The binder covers a strand of the target, an exonuclease domain-containing protein from Bacilli, together with a neighbouring loop and helix. It is a nanobody, numbered sequentially rather than by an antibody scheme. All structures and outcomes here are computed, not measured.

Target: MNFVAIDFETANPKRYSACSLALTVVKNNQIADQFYSLIKPDTDFSWRNIQVHGITEKQVQNAPSFPELWPHIQNFFTPNNLIVAHNASFDSSVLLKTLEHYD

Starting binder: DVQLVESGGGLVNPGGSLRLSCAASGRTISDYSMGWFRQAPGKEREFVVAISRNGITFDAVSLEGRFTISRDNAKNTVYLQINSLRPEDTAVYYCASASTKRFSIYVPESKFDYWGQGTLVTVSS

Modelled complex:
Amino acid sequence: MNFVAIDFETANPKRYSACSLALTVVKNNQIADQFYSLIKPDTDFSWRNIQVHGITEKQVQNAPSFPELWPHIQNFFTPNNLIVAHNASFDSSVLLKTLEHYD
Amino acid sequence: DVQLVESGGGLVNPGGSLRLSCAASGRTISDYSMGWFRQAPGKEREFVVAISRNGITFDAVSLEGRFTISRDNAKNTVYLQINSLRPEDTAVYYCASASTKRFSIYVPESKFDYWGQGTLVTVSS
């Protein structure tokens, strides 16, 4: 089975506020690649979100924005890849809203 | 034991260029994210630029593209090219190696487990 697993954390409840992204590429039921990066959102951080994941504004101050990150990771999201989310509704919404926000 | 040794620091004129080297031993640098950080007198250490194990680079936006990381896998060495030097670039420059082998574009400073002793760059006023 071949797929890409997505896991986002967000700075606040807005779906375009991603502050980290993890990707796991699975090929033939084995992990073929892994990606991780912090993301600098253009939004503020909510105290509640920080309590859940531990990522603060200071930790992301020098991280790439999502548009800076996207050219390096967009090939993970080709039509030939099945996309699977840890929380399918949440992670799919974060991806689509973030792309919409910056496109 | 992992060891990172920076070299190439010194006194330079404003507008000049300098290339720093970071020779690594005890770790194959092409398996890890490598980064350059700097610390100016009286300031906190700050991120300059990093290179992923896949060769993707990311630099701090505030540095305006004046800092370029590269590596030579055969020599197990990472380089920092500094162009258009300004007095505010005066700092001790540190090479660092990340704790994980995963592909990453930005690794927070706390996830770098090996550090060099630093090399001083002084830009005259």
């Amino acid at each position: 089975m071949n797929f890409v697993a997505i896991d986002f954390e967000t700075a606040n409840p807005k779906r375009y506020s991603a502050c980290s992204l993890a990707l796991t590429v699975v090929k033939n039921n084995q992990i073929a690649d892994q990606f991780y990066s912090l993301i600098k959102p253009d939004t503020d951080f909510s105290w509640r979100n920080i309590q859940v994941h531990g990522i603060t504004e200071k930790q992301v101050q020098n991280a790439p924005s999502f548009p800076e990150l996207w050219p390096h990771i967009q090939n993970f999201f080709t039509p030939n890849n099945l996309i699977v989310a840890h929380n399918a509704s949440f992670d799919s919404s974060v991806l689509l809203k973030t792309l919409e926000h910056y496109d | 034991d992992v060891q990172l040794v920076e070299s190439g620091g010194g006194l330079v004129n404003p507008g000049g260029s300098l290339r720093l080297s970071c020779a690594a031993s005890g770790r194959t640098i092409s398996d890890y994210s490598m980064g350059w950080f700097r610390q100016a007198p009286g300031k906190e250490r700050e991120f300059v630029v990093a290179i992923s194990r896949n060769g993707i680079t990311f630099d701090a936006v505030s540095l305006e593209g004046r800092f370029t990381i590269s590596r030579d896998n055969a020599k197990n060495t990472v380089y920092l090219q500094i162009n258009s030097l300004r007095p505010e670039d005066t700092a001790v420059y540190y090479c660092a190696s990340a704790s994980t082998k995963r592909f990453s574009i930005y690794v927070p400073e706390s996830k770098f487990d090996y550090w060099g002793q630093g090399t001083l760059v002084t830009v005259s006023s």

The strand spans target residues D33 to L38, the loop includes N62 to P64, and the helical surface presents L69, H72 and F76. Mutations are always in the binder, and each design is compared with the baseline, the best so far.

## Design 1: F103L/S104Y

In CDR3, F103 touches target F35 and F76 and pairs its backbone with the strand, while S104 hydrogen-bonds to target Y36's backbone. How would F103L/S104Y fare against the starting binder?

Result: Likely better, and both mutations enter the baseline. L103 keeps the pairing and F35 but loses F76. Y104 rests against Y36, and the binder gains a backbone bond to target L38. Aromatic packing may help, though neither mutation is tested alone.

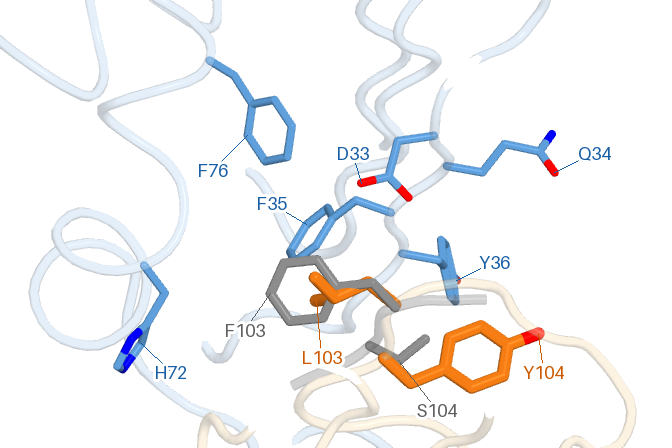
F103L/S104Y near target F35, Y36 and F76, with old side chains gray, new ones orange and target residues blue. Here and below, any dashes link polar atoms that lie close in one sampled model; only those that persist from model to model count as bonds in the text.

## Design 2: F58I

F58, in CDR2, lies against target A63 and P64. Does F58I weaken binding?

Result: No, it is predicted to strengthen it, and is carried forward. I58 touches only P64, while framework residues F47 and V61 gain contacts with target N62. A slimmer side chain may let the binder settle against this loop.

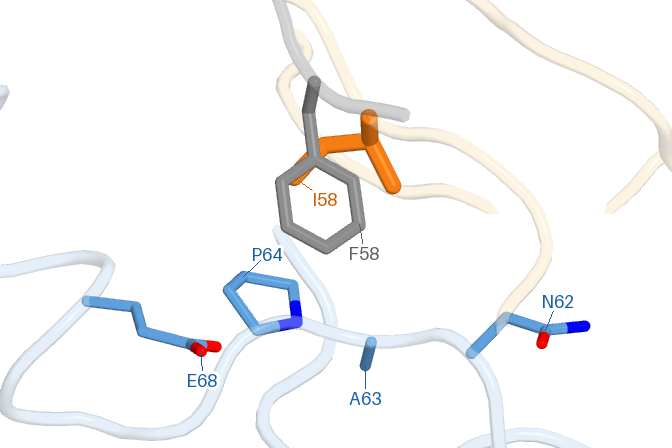
F58I beside target N62, A63 and P64.

## Design 3: I56D/Y106K

CDR2's I56 touches target H72. CDR3's Y106 covers target L38 and N62 to P64, and its backbone bonds to the strand. What is I56D/Y106K likely to do to binding?

Result: Likely diminish it greatly. The binder cannot be placed reliably. Both mutations put charge into packing contacts, so either could be responsible.

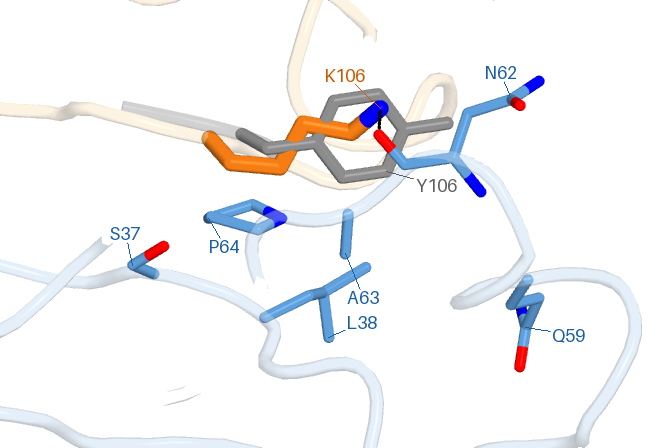
Y106K with target L38, N62, A63 and P64.

## Design 4: V107M

V107, in CDR3, sits against target Y36. If only improvements are worth keeping, does V107M qualify?

Result: It doesn't; predicted binding goes down. M107 leaves Y36 and merely grazes target L38. The binder gains a backbone bond to Y36 but loses a hydrogen bond to target Q34. Compact valine probably fits better than long, flexible methionine.

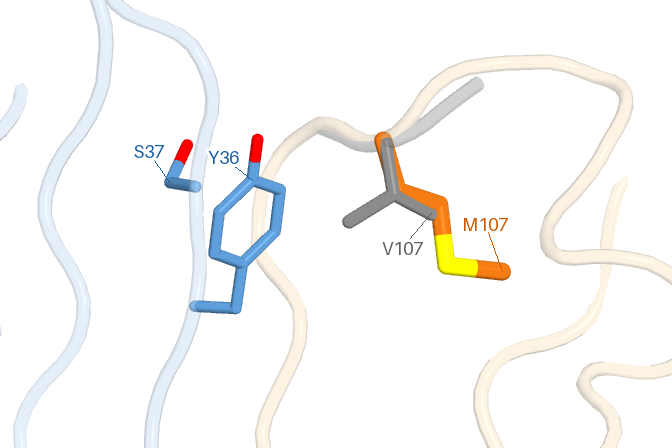
V107M near target Y36 and S37.

## Design 5: Y106L

The Y106 ring spans target L38 and the loop. Is it fair to claim that Y106L makes a better binder?

Result: No, it is predicted to bind far worse, and no dependable arrangement emerges. Greasiness alone seems insufficient; leucine lacks the ring's reach and flat face.

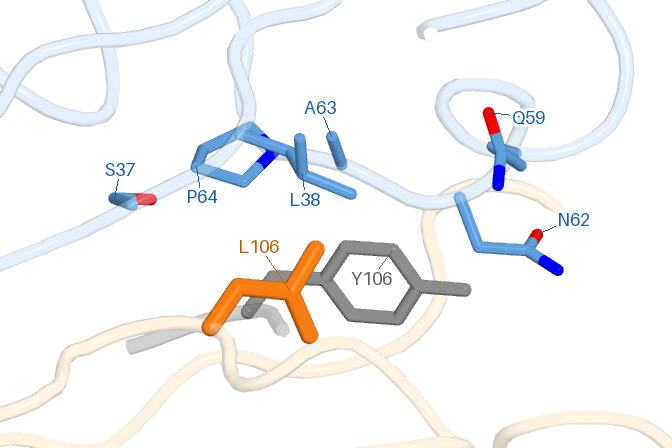
Y106L among target L38, N62, A63 and P64.

## Design 6: L103R/Y106G

Baseline L103 now touches both target F35 and F76, and Y106 bridges strand and loop. How does L103R/Y106G fare?

Result: It is predicted to fare far worse, with its position unresolved. Glycine removes the ring, and arginine brings charge to two phenylalanines. Either may be costly.

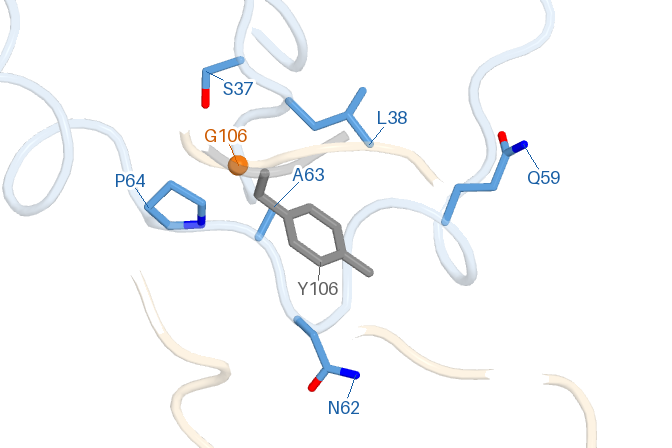
Y106G with target L38, N62, A63 and P64.

## Design 7: Y106I

Y106 lies against target L38, N62, A63 and P64. Were the binder to carry Y106I, how would it fare?

Result: Likely far worse than the baseline, again without a trustworthy placement. Isoleucine's branching suits strands, but apparently cannot replace a broad ring here.

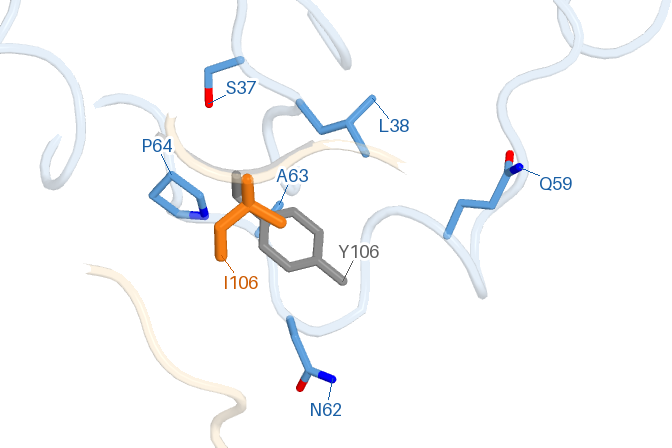
Y106I beside target L38, N62, A63 and P64.

## Design 8: R102A

CDR3's R102 touches and hydrogen-bonds to target Q34. Does R102A weaken binding?

Result: No, predicted binding strengthens, and A102 joins the baseline. Alanine still touches Q34, and binder I105 gains a backbone bond with target Y36. Shedding a long, charged side chain may ease CDR3's fit along the strand.

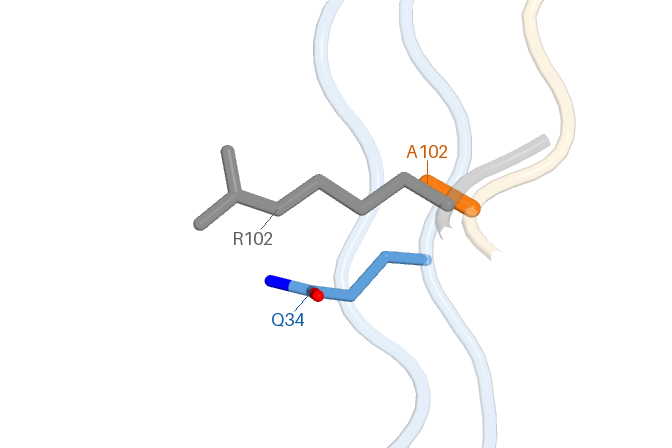
R102A next to target Q34.

## Design 9: I105S/V107L

In CDR3, I105 nestles against target F35, S37 and L69, while V107 touches target Y36. What is I105S/V107L likely to do?

Result: Likely diminish binding sharply; no reliable complex is modelled. Serine may leave a greasy patch uncovered and leucine may fit poorly, but their effects cannot be separated.

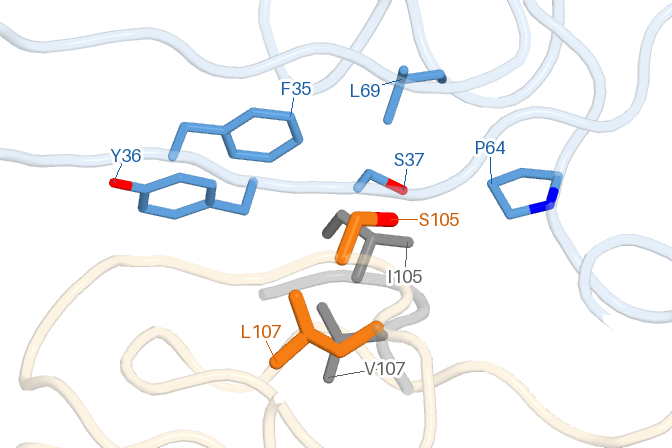
I105S/V107L near target F35, Y36 and L69.

## Design 10: I58M

I58 rests on target P64. Does I58M qualify as an improvement?

Result: It doesn't; predicted binding is about flat, so I58 stays. M58 keeps the P64 contact, suggesting that either aliphatic chain serves. Binder I105 loses its backbone bond with target Y36 at no evident cost.

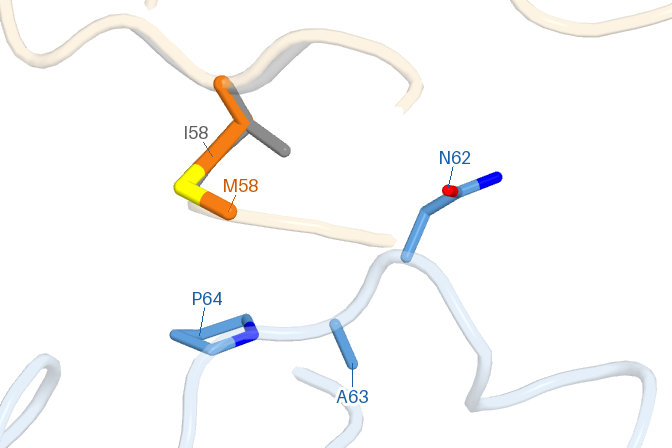
I58M beside target P64.

## Design 11: I56L

I56 leans on target H72. Would you agree that I56L binds better?

Result: No, it is predicted to be about equal, and is not kept. L56 also meets H72, so the branching probably matters little.

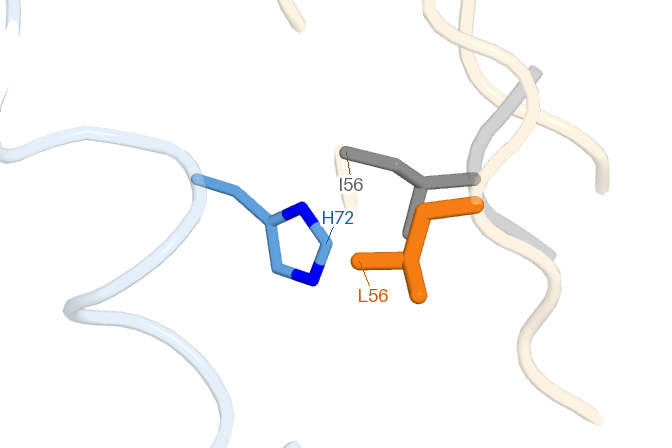
I56L next to target H72.

## Design 12: I56L/L103F

I56 contacts target H72, and L103 contacts target F35 and F76. Briefly, how does I56L/L103F compare with the baseline?

Result: It is expected to fare about equally, so the baseline stands. L56 keeps its contact, while F103 keeps both phenylalanines and adds H72. Since I56L alone is neutral, position 103 seems to accept either residue, hinting that S104Y supplies the gain in design 1.

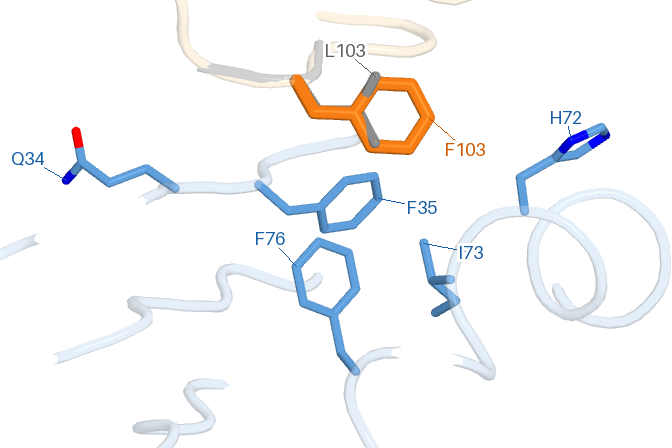
L103F among target F35, H72 and F76.

## Design 13: L103A/Y104L

L103 reaches target F35 and F76, and Y104 lies against target Y36. How would a binder carrying L103A/Y104L fare?

Result: Likely far worse. A103 keeps the backbone pairing and F35 but loses F76, and L104 only brushes Y36. Binder I58 picks up target L69 and H72, which apparently cannot offset the thinner packing from the two mutations.

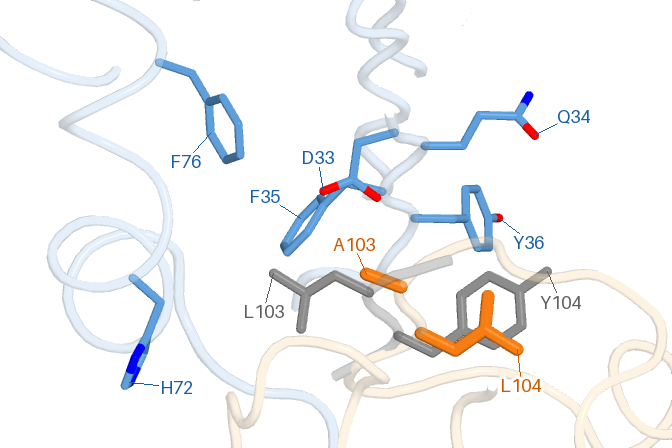
L103A/Y104L near target F35, Y36 and F76.

## Design 14: I58F/D59P

In CDR2, I58 touches target P64, and D59 just skims target N62. Does I58F/D59P weaken binding?

Result: Yes, it is predicted to. F58 spreads over target A63, P64 and E68, P59 makes no lasting contact, and the binder's bonds to N62 rearrange. The loss agrees with design 2's preference for isoleucine, though proline may also strain the backbone.

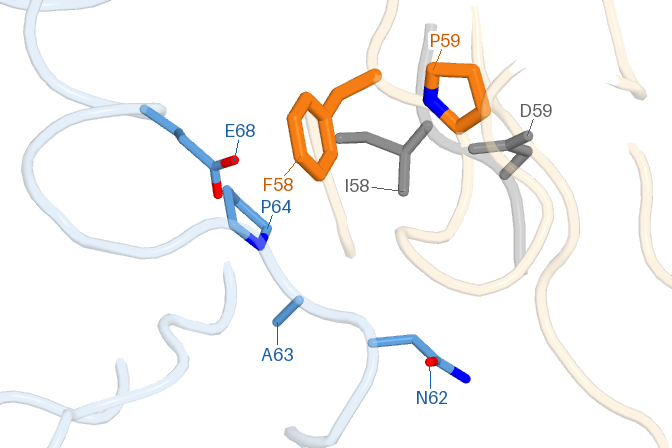
I58F/D59P by target N62, A63, P64 and E68.

## Design 15: L103F/Y106F

L103 meets target F35 and F76, while Y106 covers target L38, N62 and A63. What is L103F/Y106F likely to do to binding?

Result: Likely little, so neither is kept. Both phenylalanines preserve those contacts and the backbone bonds, and F106 also touches target P64. Given the leucine and isoleucine outcomes, the ring at 106 appears to matter, and its hydroxyl seems dispensable.

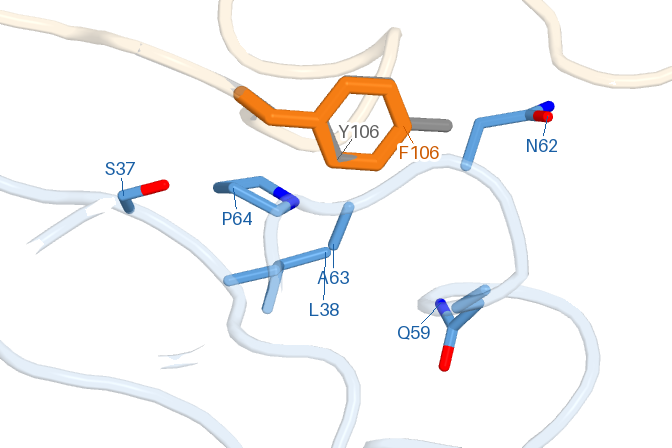
Y106F with target L38, N62, A63 and P64.

## Design 16: I105N/P108L

I105 sits against target F35, S37 and L69, and CDR3's P108 against target L38. Does I105N/P108L qualify as an improvement?

Result: It doesn't; predicted binding drops steeply and the placement becomes uncertain. Asparagine brings polarity to a greasy patch, and losing proline may loosen CDR3. Either could explain it.

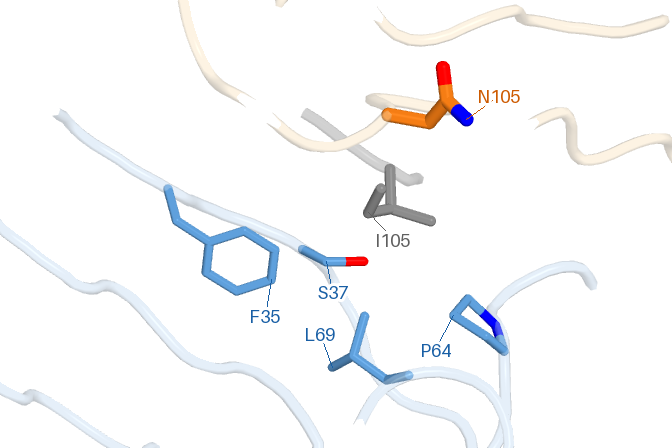
I105N, laid onto the earlier design's pose, near target F35, S37, P64 and L69.

## What the target wants

The overall best is design 8, carrying F58I/R102A/F103L/S104Y, and it is predicted to bind far better than the start.

Final binder: DVQLVESGGGLVNPGGSLRLSCAASGRTISDYSMGWFRQAPGKEREFVVAISRNGITIDAVSLEGRFTISRDNAKNTVYLQINSLRPEDTAVYYCASASTKALYIYVPESKFDYWGQGTLVTVSS

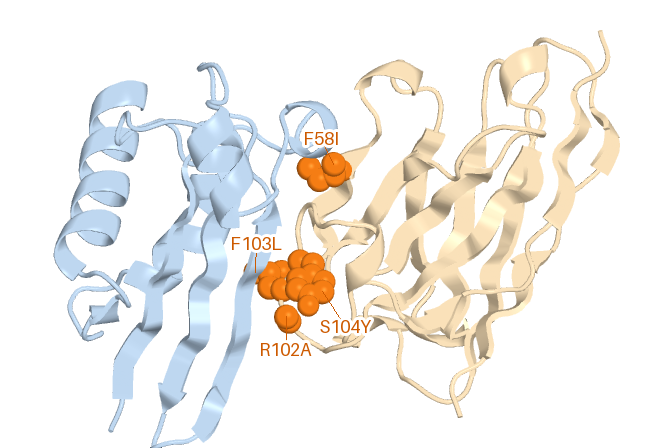
The final complex, with the target pale blue, the binder pale orange and changed side chains as orange spheres.

The predictions favor a CDR3 that pairs its backbone with the target strand from Q34 to L38 and covers it with nonpolar side chains. The clearest need is an aromatic ring at binder position 106, over target L38 and the loop. They also favor alanine over arginine at 102, leucine or phenylalanine at 103 against target F35 and F76, and tyrosine at 104 and valine at 107 against target Y36. I105 and P108 look worth keeping, although they change only in paired mutations.

In CDR2, the modelled preference is isoleucine or methionine at 58 against target P64, and isoleucine or leucine at 56 against target H72. Binder R53 retains a salt bridge with target D33, whose value is untested.

The predictions argue against losing the ring at 106, putting methionine at 107 or phenylalanine at 58, and shrinking 103 and 104 together. Less certainly, they discourage polar or charged side chains at 56, 103 and 105.